Q: How does a small protein grip a surface that mixes greasy side chains with histidines, an aspartate and exposed backbone? Covering the greasy parts is favorable, but polar groups that lose their water need new partners. The target is a FabA-like domain-containing protein from Methylomagnum ishizawai, and the starting design is an 86-residue minibinder.

Target: MEFTIPQQHPALAGHFPGRPIVPGVVVLDEVLALLARIEPARRVSGIVSAKFTGILAPGEACRVEFEPRADGGVRFICVAAGRPIASGLLALLPP

Starting binder: GIFMYNLELEKDEEGNDVIAIHTRLGLPGKPPIYKTYIIPLKSKEGKKEFEEIIKELKEIAKKLKKKLPEEKPVNLSEEEVLKLLQ

Predicted complex (target, then binder):
């Protein structure tokens, strides 16, 4: 699964010309959207943890991998061009 | 209805260190609202400003949890930010 953030994304306005950075909450938003596409019958109840360890540029492809957990949650890992961008754990409602 | 925020150490146009507080508010039937607060690391009042912003964001999150699933954004910790600000 992959996503890209366009340079005109509302969250990028004014921060900072010449150095636009995709905010962590936008990465999380895209992770949630991708998960909803592959598991539409399940709902996310919360974000247990999230780490943002790398900078994602607008237009840069970000690959997302999901790993199911025994407790029913889902771990996510975001990588762009071999660089770790973000990772975390999502809580899902029981089916 | 999802409210999230994260804290990042960033550089401004001039290469100066800043704390960025990125917020995202989702409302039913509307596009998400994104807002970013910027606090320069060298600001003399940056710690007080940071604490005031975080207090406001936590009040928003508390009100939304009564009506929405729990969201808990975690990245750069508040404690780590406070150690960076003077």
């Amino acid at each position: 699964m992959e996503f890209t953030i366009p340079q005109q994304h509302p969250a990028l306005a004014g921060h900072f010309p010449g150095r636009p950075i995709v905010p962590g909450v936008v990465v999380l938003d895209e992770v949630l959207a991708l998960l909803a596409r592959i598991e539409p019958a399940r709902r996310v109840s919360g974000i247990v943890s999230a780490k943002f360890t790398g900078i994602l540029a607008p237009g840069e492809a970000c690959r997302v991998e999901f790993e199911p957990r025994a407790d029913g949650g889902v771990r996510f890992i975001c990588v762009a061009a071999g660089r770790p961008i973000a990772s975390g754990l999502l809580a899902l409602l029981p089916p | 209805g999802i409210f999230m925020y994260n804290l990042e150490l960033e550089k401004d146009e001039e290469g100066n260190d800043v704390i960025a507080i990125h917020t995202r508010l989702g409302l039913p039937g509307k596009p998400p609202i994104y807002k970013t607060y910027i606090i320069p690391l060298k600001s003399k009042e940056g710690k007080k400003e940071f604490e005031e912003i975080i207090k406001e964001l936590k009040e928003i999150a508390k009100k939304l949890k009564k009506k929405l699933p729990e969201e808990k954004p975690v990245n750069l910790s508040e404690e780590e930010v406070l150690k960076l600000l003077q």

A: The binder lays three strands across the site, from target Phe16 in a loop, over a helix bearing Val25 and Asp29, to Phe52 in a strand. Every structure, gain, loss and tie here is a computational estimate, not a measurement.

Q: Binder Asn6, in the first strand, lies against target Gly24, Val25 and Phe52 and hydrogen-bonds to the Val25 backbone. Does N6S compromise recognition of the target?

A: No, predicted recognition is essentially unaffected, so the start remains our baseline, the best design so far. Serine leaves target Phe52 but hydrogen-bonds to the Gly24 and Val25 backbone, plausibly an even trade.

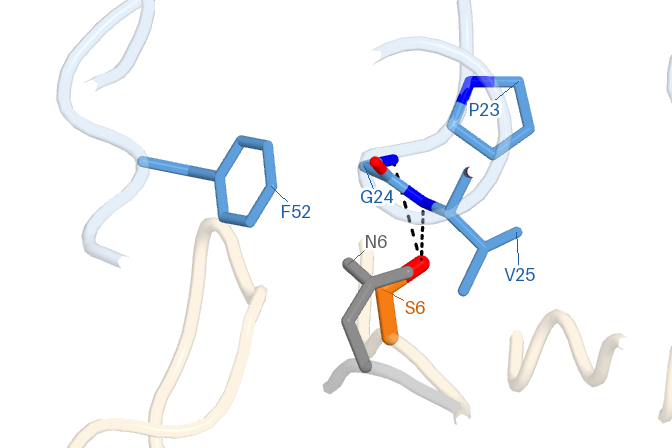
N6S near target Gly24, Val25 and Phe52, with the old side chain gray, the new one orange and target residues blue. The close-ups each come from a single predicted structure, whose polar contacts are dashed; some don't hold up in repeat predictions, and the text doesn't count them.

Q: Binder Arg24 rests on target Val25 and forms a salt bridge with Asp29. Binder Glu8 grazes target Pro23 and Gly24, while binder Lys72 has no lasting contact. Does the E8R, R24E, K72E variant hold on as well as before?

A: No, it is predicted to hold less well, and no reliable bound arrangement emerges. An acid facing target Asp29 probably repels it, though the other mutations may contribute.

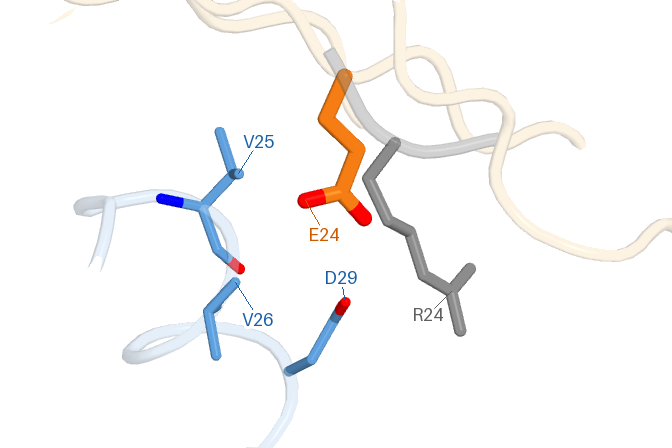
R24E beside target Val25, Val26 and Asp29.

Q: Binder His22 sits on target Pro23, while binder loop residues Glu70 and Val74 skim target Ile47 and Phe52, respectively. Do H22D, E70F and V74I together weaken or strengthen the association?

A: Neither, in the prediction. Asp22 hydrogen-bonds to target His15, Ile74 nestles against target Leu28, Ala50 and Phe52, and binder Phe70 stays peripheral. Why the added contacts bring no gain is unclear.

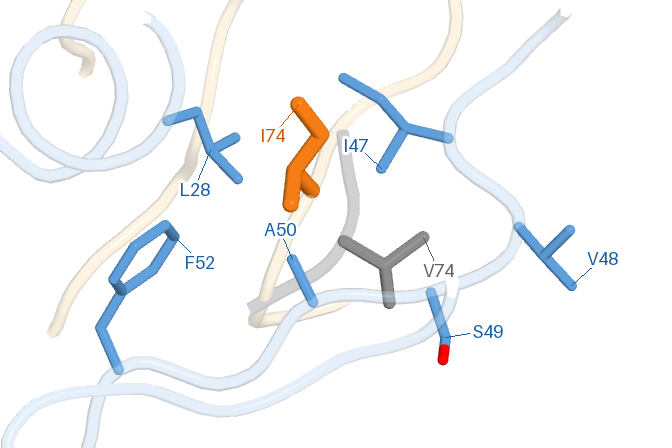
V74I among target Leu28, Ile47, Ala50 and Phe52.

Q: How would you describe the impact of H22D alone, replacing that second-strand histidine on target Pro23?

A: Negligible, by the computed estimate. Aspartate keeps that contact, and both it and binder Glu10 gain hydrogen bonds to target His15. The cost of stripping water from the acids may offset those bonds.

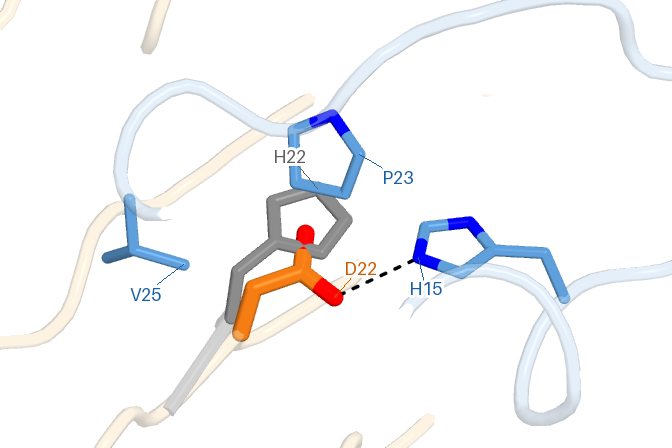
H22D near target His15, Pro23 and Val25.

Q: Binder Met4, in the first strand, fits against target Val25, Leu28 and Ile47, and binder Asn6 and Arg24 share that valine. Does combining M4K, N6H and R24H make a better binder?

A: No, a worse one is predicted, with no dependable placement on the target. Putting a charge on a greasy patch and removing the salt bridge to target Asp29 are both plausible causes.

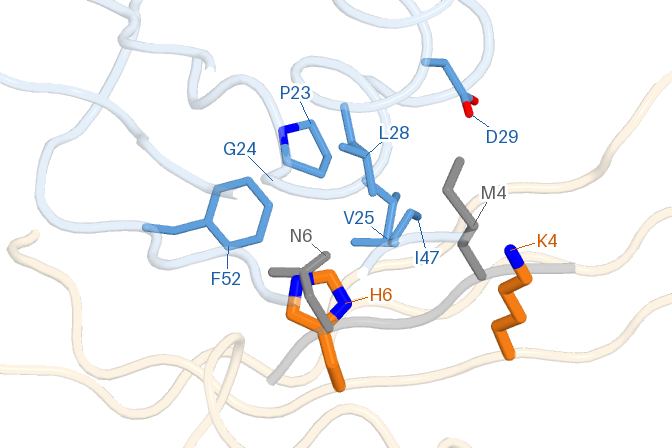
N6H and M4K facing target Val25, Leu28, Ile47 and Phe52.

Q: Binder Val74 only brushes target Phe52. Is V74I by itself an improvement over the baseline?

A: No, it is predicted to be on par. This time isoleucine also just brushes the ring, so its earlier close fit may depend on the accompanying mutations.

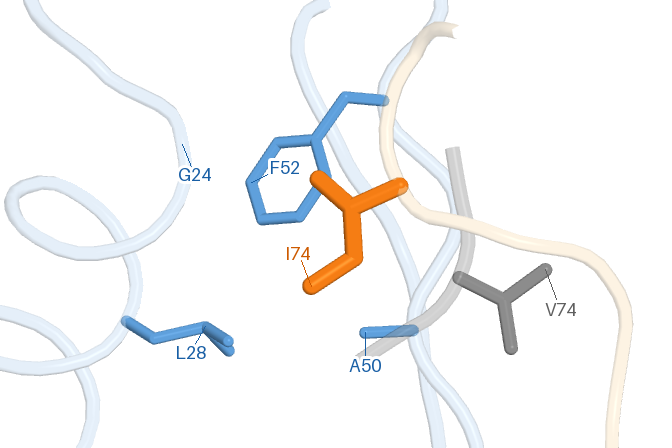
V74I near target Leu28, Ala50 and Phe52, with the old binder laid onto the new pose.

Q: Binder Glu52, in a helix, and Lys72, in a loop, have no steady partners, and Val74 still has its light touch on target Phe52. Do E52K, K72P and V74L compromise recognition?

A: No, predicted recognition improves, and this variant becomes the baseline. Leu74 settles on target Phe52, Pro72 grazes target Ala50, and binder Lys52 stays free. Elsewhere, binder Glu10 leaves target Ile21 for His15 and Phe16, hydrogen-bonding to the histidine. Leucine's reach and proline's stiffness may seat the loop better, but neither is isolated.

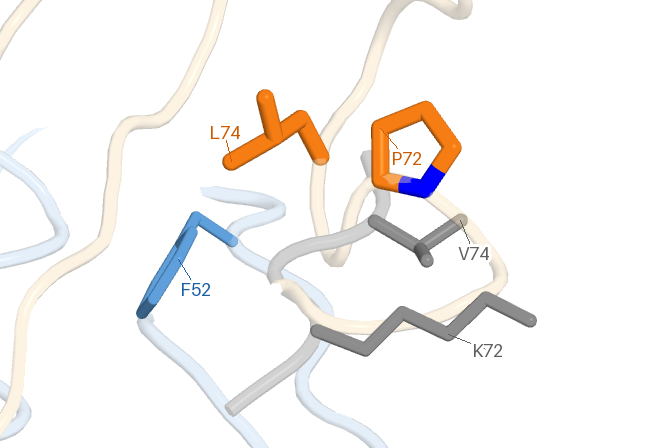
V74L and K72P with target Phe52, the old binder superimposed on the new pose.

Q: Binder Met4 now covers target Val25 and Leu28. In the binder's loops, Glu13 meets target Pro17 and Pro32 skims target Asp29. Does the M4A, E13R, P32Y variant hold on as well?

A: No, the modelled hold is weaker and the docking uncertain. Alanine probably leaves the methionine's hydrophobic patch uncovered, although either loop mutation could also hurt.

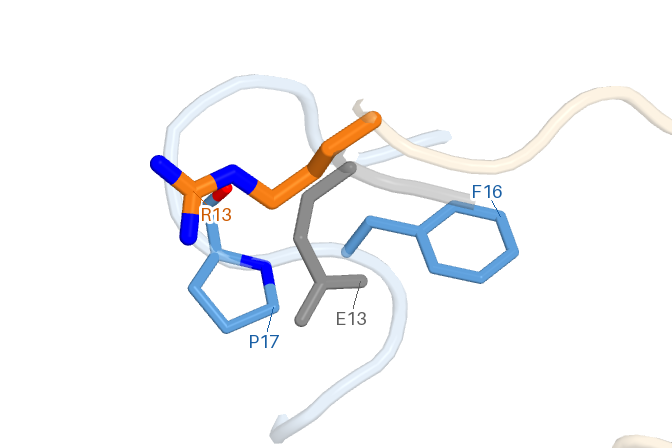
E13R beside target Phe16 and Pro17.

Q: Binder Thr23, in the second strand, hardly reaches target Val25. Does T23S weaken or strengthen the association?

A: It is predicted to do neither. Serine makes no lasting contact, and binder Asn6 loses its hydrogen bond to the target Val25 backbone. The threonine methyl seems dispensable, and the baseline stays.

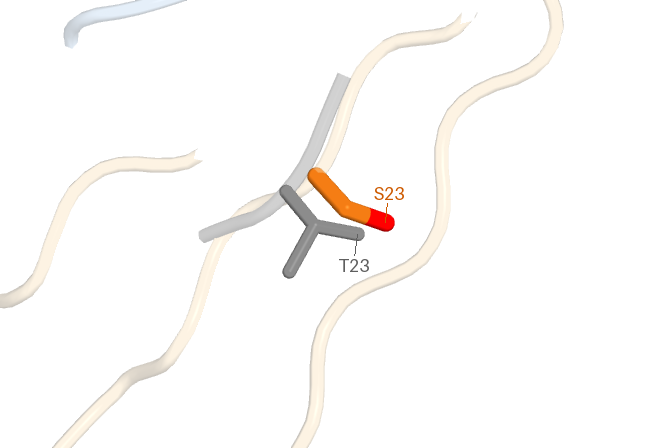
T23S, with no target residue close enough to draw.

Q: Binder Glu10, in the first strand, hydrogen-bonds to target His15 and lies against it and Phe16. How would you describe the impact of E10Y?

A: Negative, the prediction says. Tyrosine contacts target Phe16 and Ile21 but gives up His15, which binder His22 also leaves, though binder Thr36 now touches it. Aromatic packing apparently does not replace the carboxylate's polar pairing.

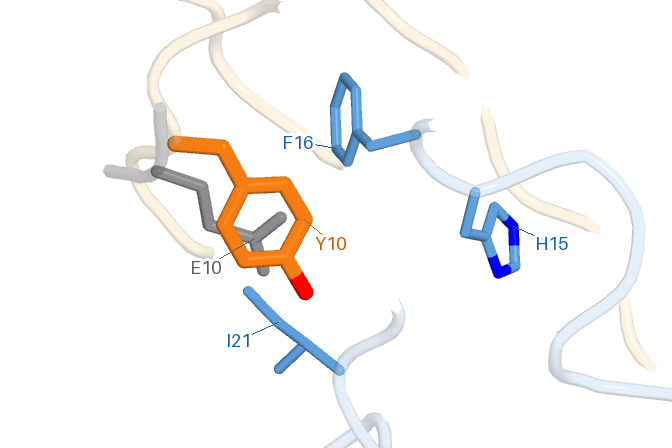
E10Y among target His15, Phe16 and Ile21.

Q: Binder Ile2, near the chain's beginning, has only a glancing contact with target Leu32. Does I2V make a better binder?

A: No, predicted binding is much the same. The shorter valine loses that touch, which probably contributes little.

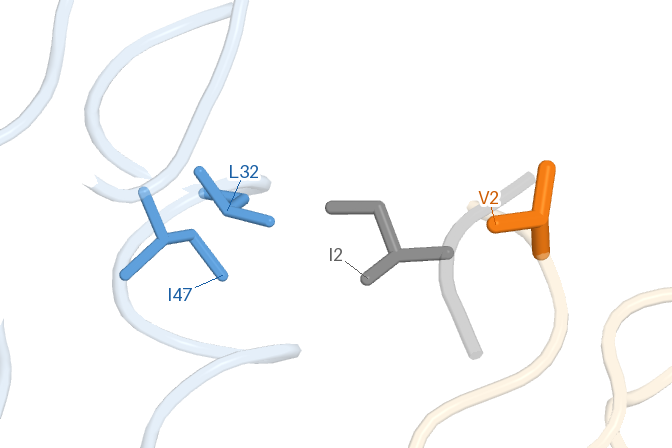
I2V near target Leu32 and Ile47.

Q: Binder Arg24 pairs with target Asp29, and binder loop residue Asn75 hydrogen-bonds to the backbone of target Phe52. Is R24K with N75E an improvement over the baseline?

A: No, it is a predicted step backward, without a trustworthy bound structure. Lysine keeps the charge but lacks arginine's flat, branched hydrogen-bonding group, and glutamate cannot donate a hydrogen bond as asparagine does. Either loss could be responsible.

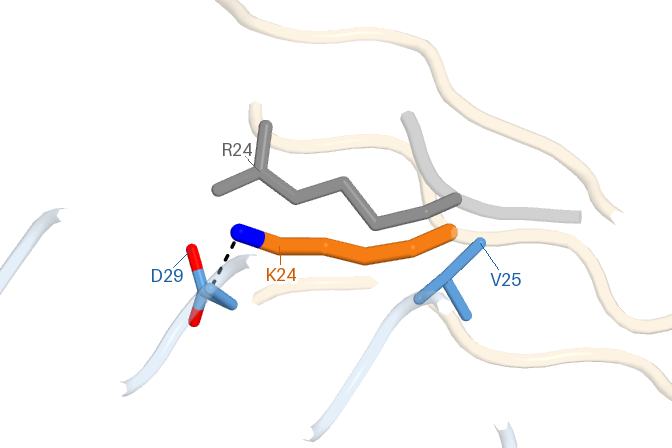
R24K beside target Val25 and Asp29.

Q: Binder Asp12 touches target Phe16 and bonds through its backbone to target Arg19. Binder His22 rests on target His15 and Pro23, and Asn75 has its bond to target Phe52. Do D12S, H22M and N75G compromise recognition?

A: Yes, predicted recognition suffers, and the new contacts cannot be assigned. Glycine removes the amide side chain and may loosen the loop, but all three mutations alter contacting residues.

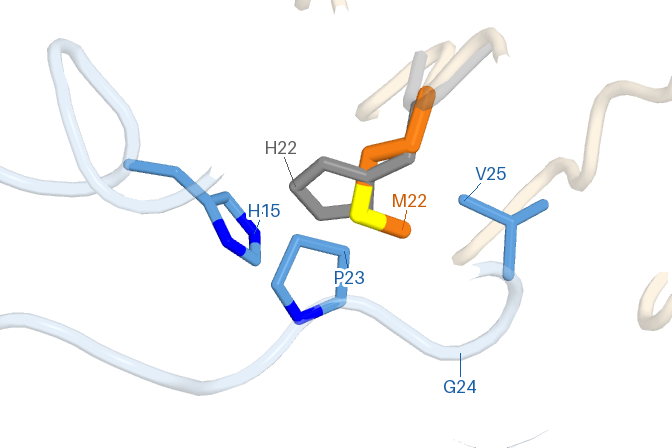
H22M near target His15, Pro23 and Val25.

Q: Binder loop residues Glu14 and Glu71 have no regular contact with the target. Does the E14K, E71G variant still hold on as well?

A: Yes, and even better in the prediction, so both join the baseline. Neither new residue engages the target, but binder Leu74 gains contact with target Ala50. Glycine may let the loop adjust, or reduced negative charge may help; the contacts do not settle it.

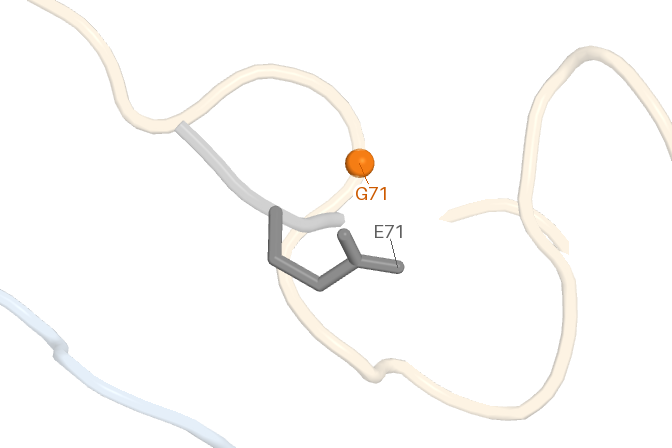
E71G with the old binder laid onto the new pose and no target residue near enough to draw.

Q: On this baseline, binder Asn6 touches target Gly24, Val25 and Phe52 and bonds to the Val25 backbone. Does N6S weaken or strengthen the association here?

A: It strengthens the predicted association and is carried forward. Ser6 contacts target Phe52, while binder Glu8 gains a hydrogen bond to the target Gly24 backbone, His22 gains one to target His15, and Tyr34 reaches target Pro10. A smaller side chain may let its neighbors settle closer. Given the earlier tie, that benefit seems to depend on the intervening mutations.

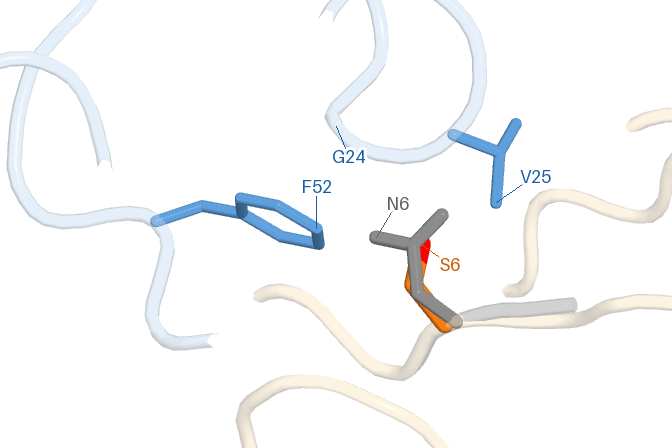
N6S beside target Gly24, Val25 and Phe52.

Q: Binder Tyr34, in the third strand, lies against target His9, Pro10, Ala11 and Val26 and hydrogen-bonds to Asp29. Binder Leu74 covers target Ile47 and Phe52, and Asn75 hydrogen-bonds along target Ala50, Lys51 and Phe52. How would you describe the impact of Y34W, L74I and N75Q?

A: Strongly negative, as computed. Binder Trp34 packs broadly but loses the bond to target Asp29. Binder Ile74 and Gln75 scarcely reach the target strand, and the asparagine's hydrogen bonds vanish. Losing precise polar contacts in two places likely outweighs the larger ring.

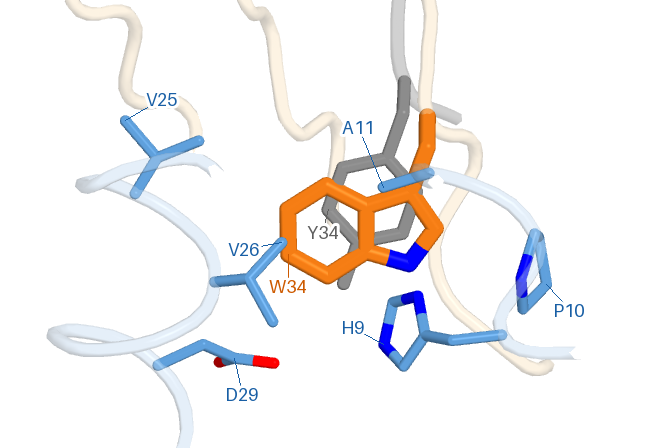
Y34W among target His9, Pro10, Ala11, Val26 and Asp29.

Q: Binder Tyr5, in the first strand, grazes target Val25, while binder Thr23 and loop residue Glu45 have no steady partners. Do Y5F, T23S and E45K make a better binder?

A: Yes, according to the prediction, and this becomes the baseline. Phe5 still only grazes target Val25, the other two stay unengaged, and binder Met4 gains contact with target Asp29. These small shifts do not clearly explain the gain.

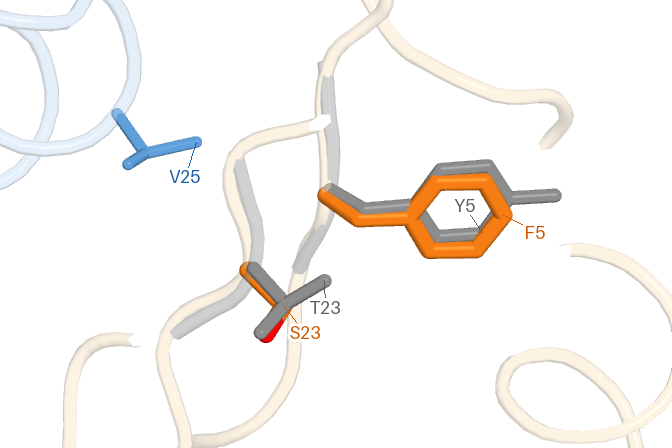
Y5F and T23S with target Val25.

Q: Binder Glu10 bonds to target His15, while binder Arg24 and Tyr34 both engage target Asp29 and pack around it. Is E10W, R24N, Y34I an improvement over the baseline?

A: No, it is a large predicted step backward, with no credible bound arrangement. Replacing three polar anchors together probably removes much of what orients the binder, though their shares cannot be separated.

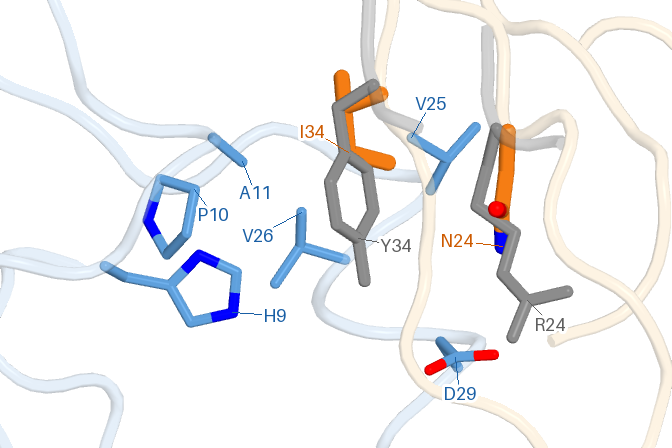
Y34I and R24N near target His9, Val25, Val26 and Asp29.

Q: Which design comes out best overall?

A: The current baseline, carrying Y5F, N6S, E14K, T23S, E45K, E52K, E71G, K72P and V74L. It is predicted to bind far better than the start, with a confidently modelled interface.

Final binder: GIFMFSLELEKDEKGNDVIAIHSRLGLPGKPPIYKTYIIPLKSKKGKKEFEKIIKELKEIAKKLKKKLPEGPPLNLSEEEVLKLLQ

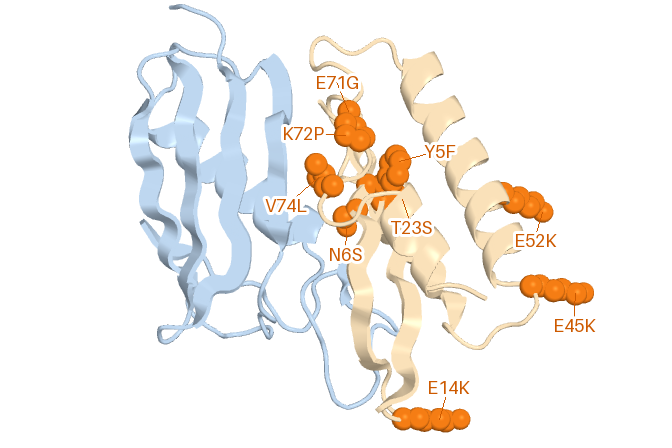
The final complex, with the target pale blue, the binder pale orange and side chains that differ from the start as orange spheres.

Q: What does this target want from a binder?

A: The predictions favor hydrophobic cover framed by well-placed polar groups. Binder Met4 covers target Val25 and Leu28, and Leu74 covers target Ile47, Ala50 and Phe52. Binder Arg24 and Tyr34 share target Asp29, binder Glu10 and His22 share target His15, and Asn75 bonds along the target strand. A small serine suits binder position 6 in the later background. Lysines replacing glutamates outside the interface accompany several gains, but never alone.

The predictions disfavor an aromatic at binder position 10, the one loss traced to a single mutation. Every variant replacing binder Met4, Arg24, Tyr34 or Asn75 also fares worse, though always alongside other mutations. They therefore favor keeping those side chains and avoiding even similar-looking substitutes, such as lysine at 24, tryptophan at 34 or glutamine at 75.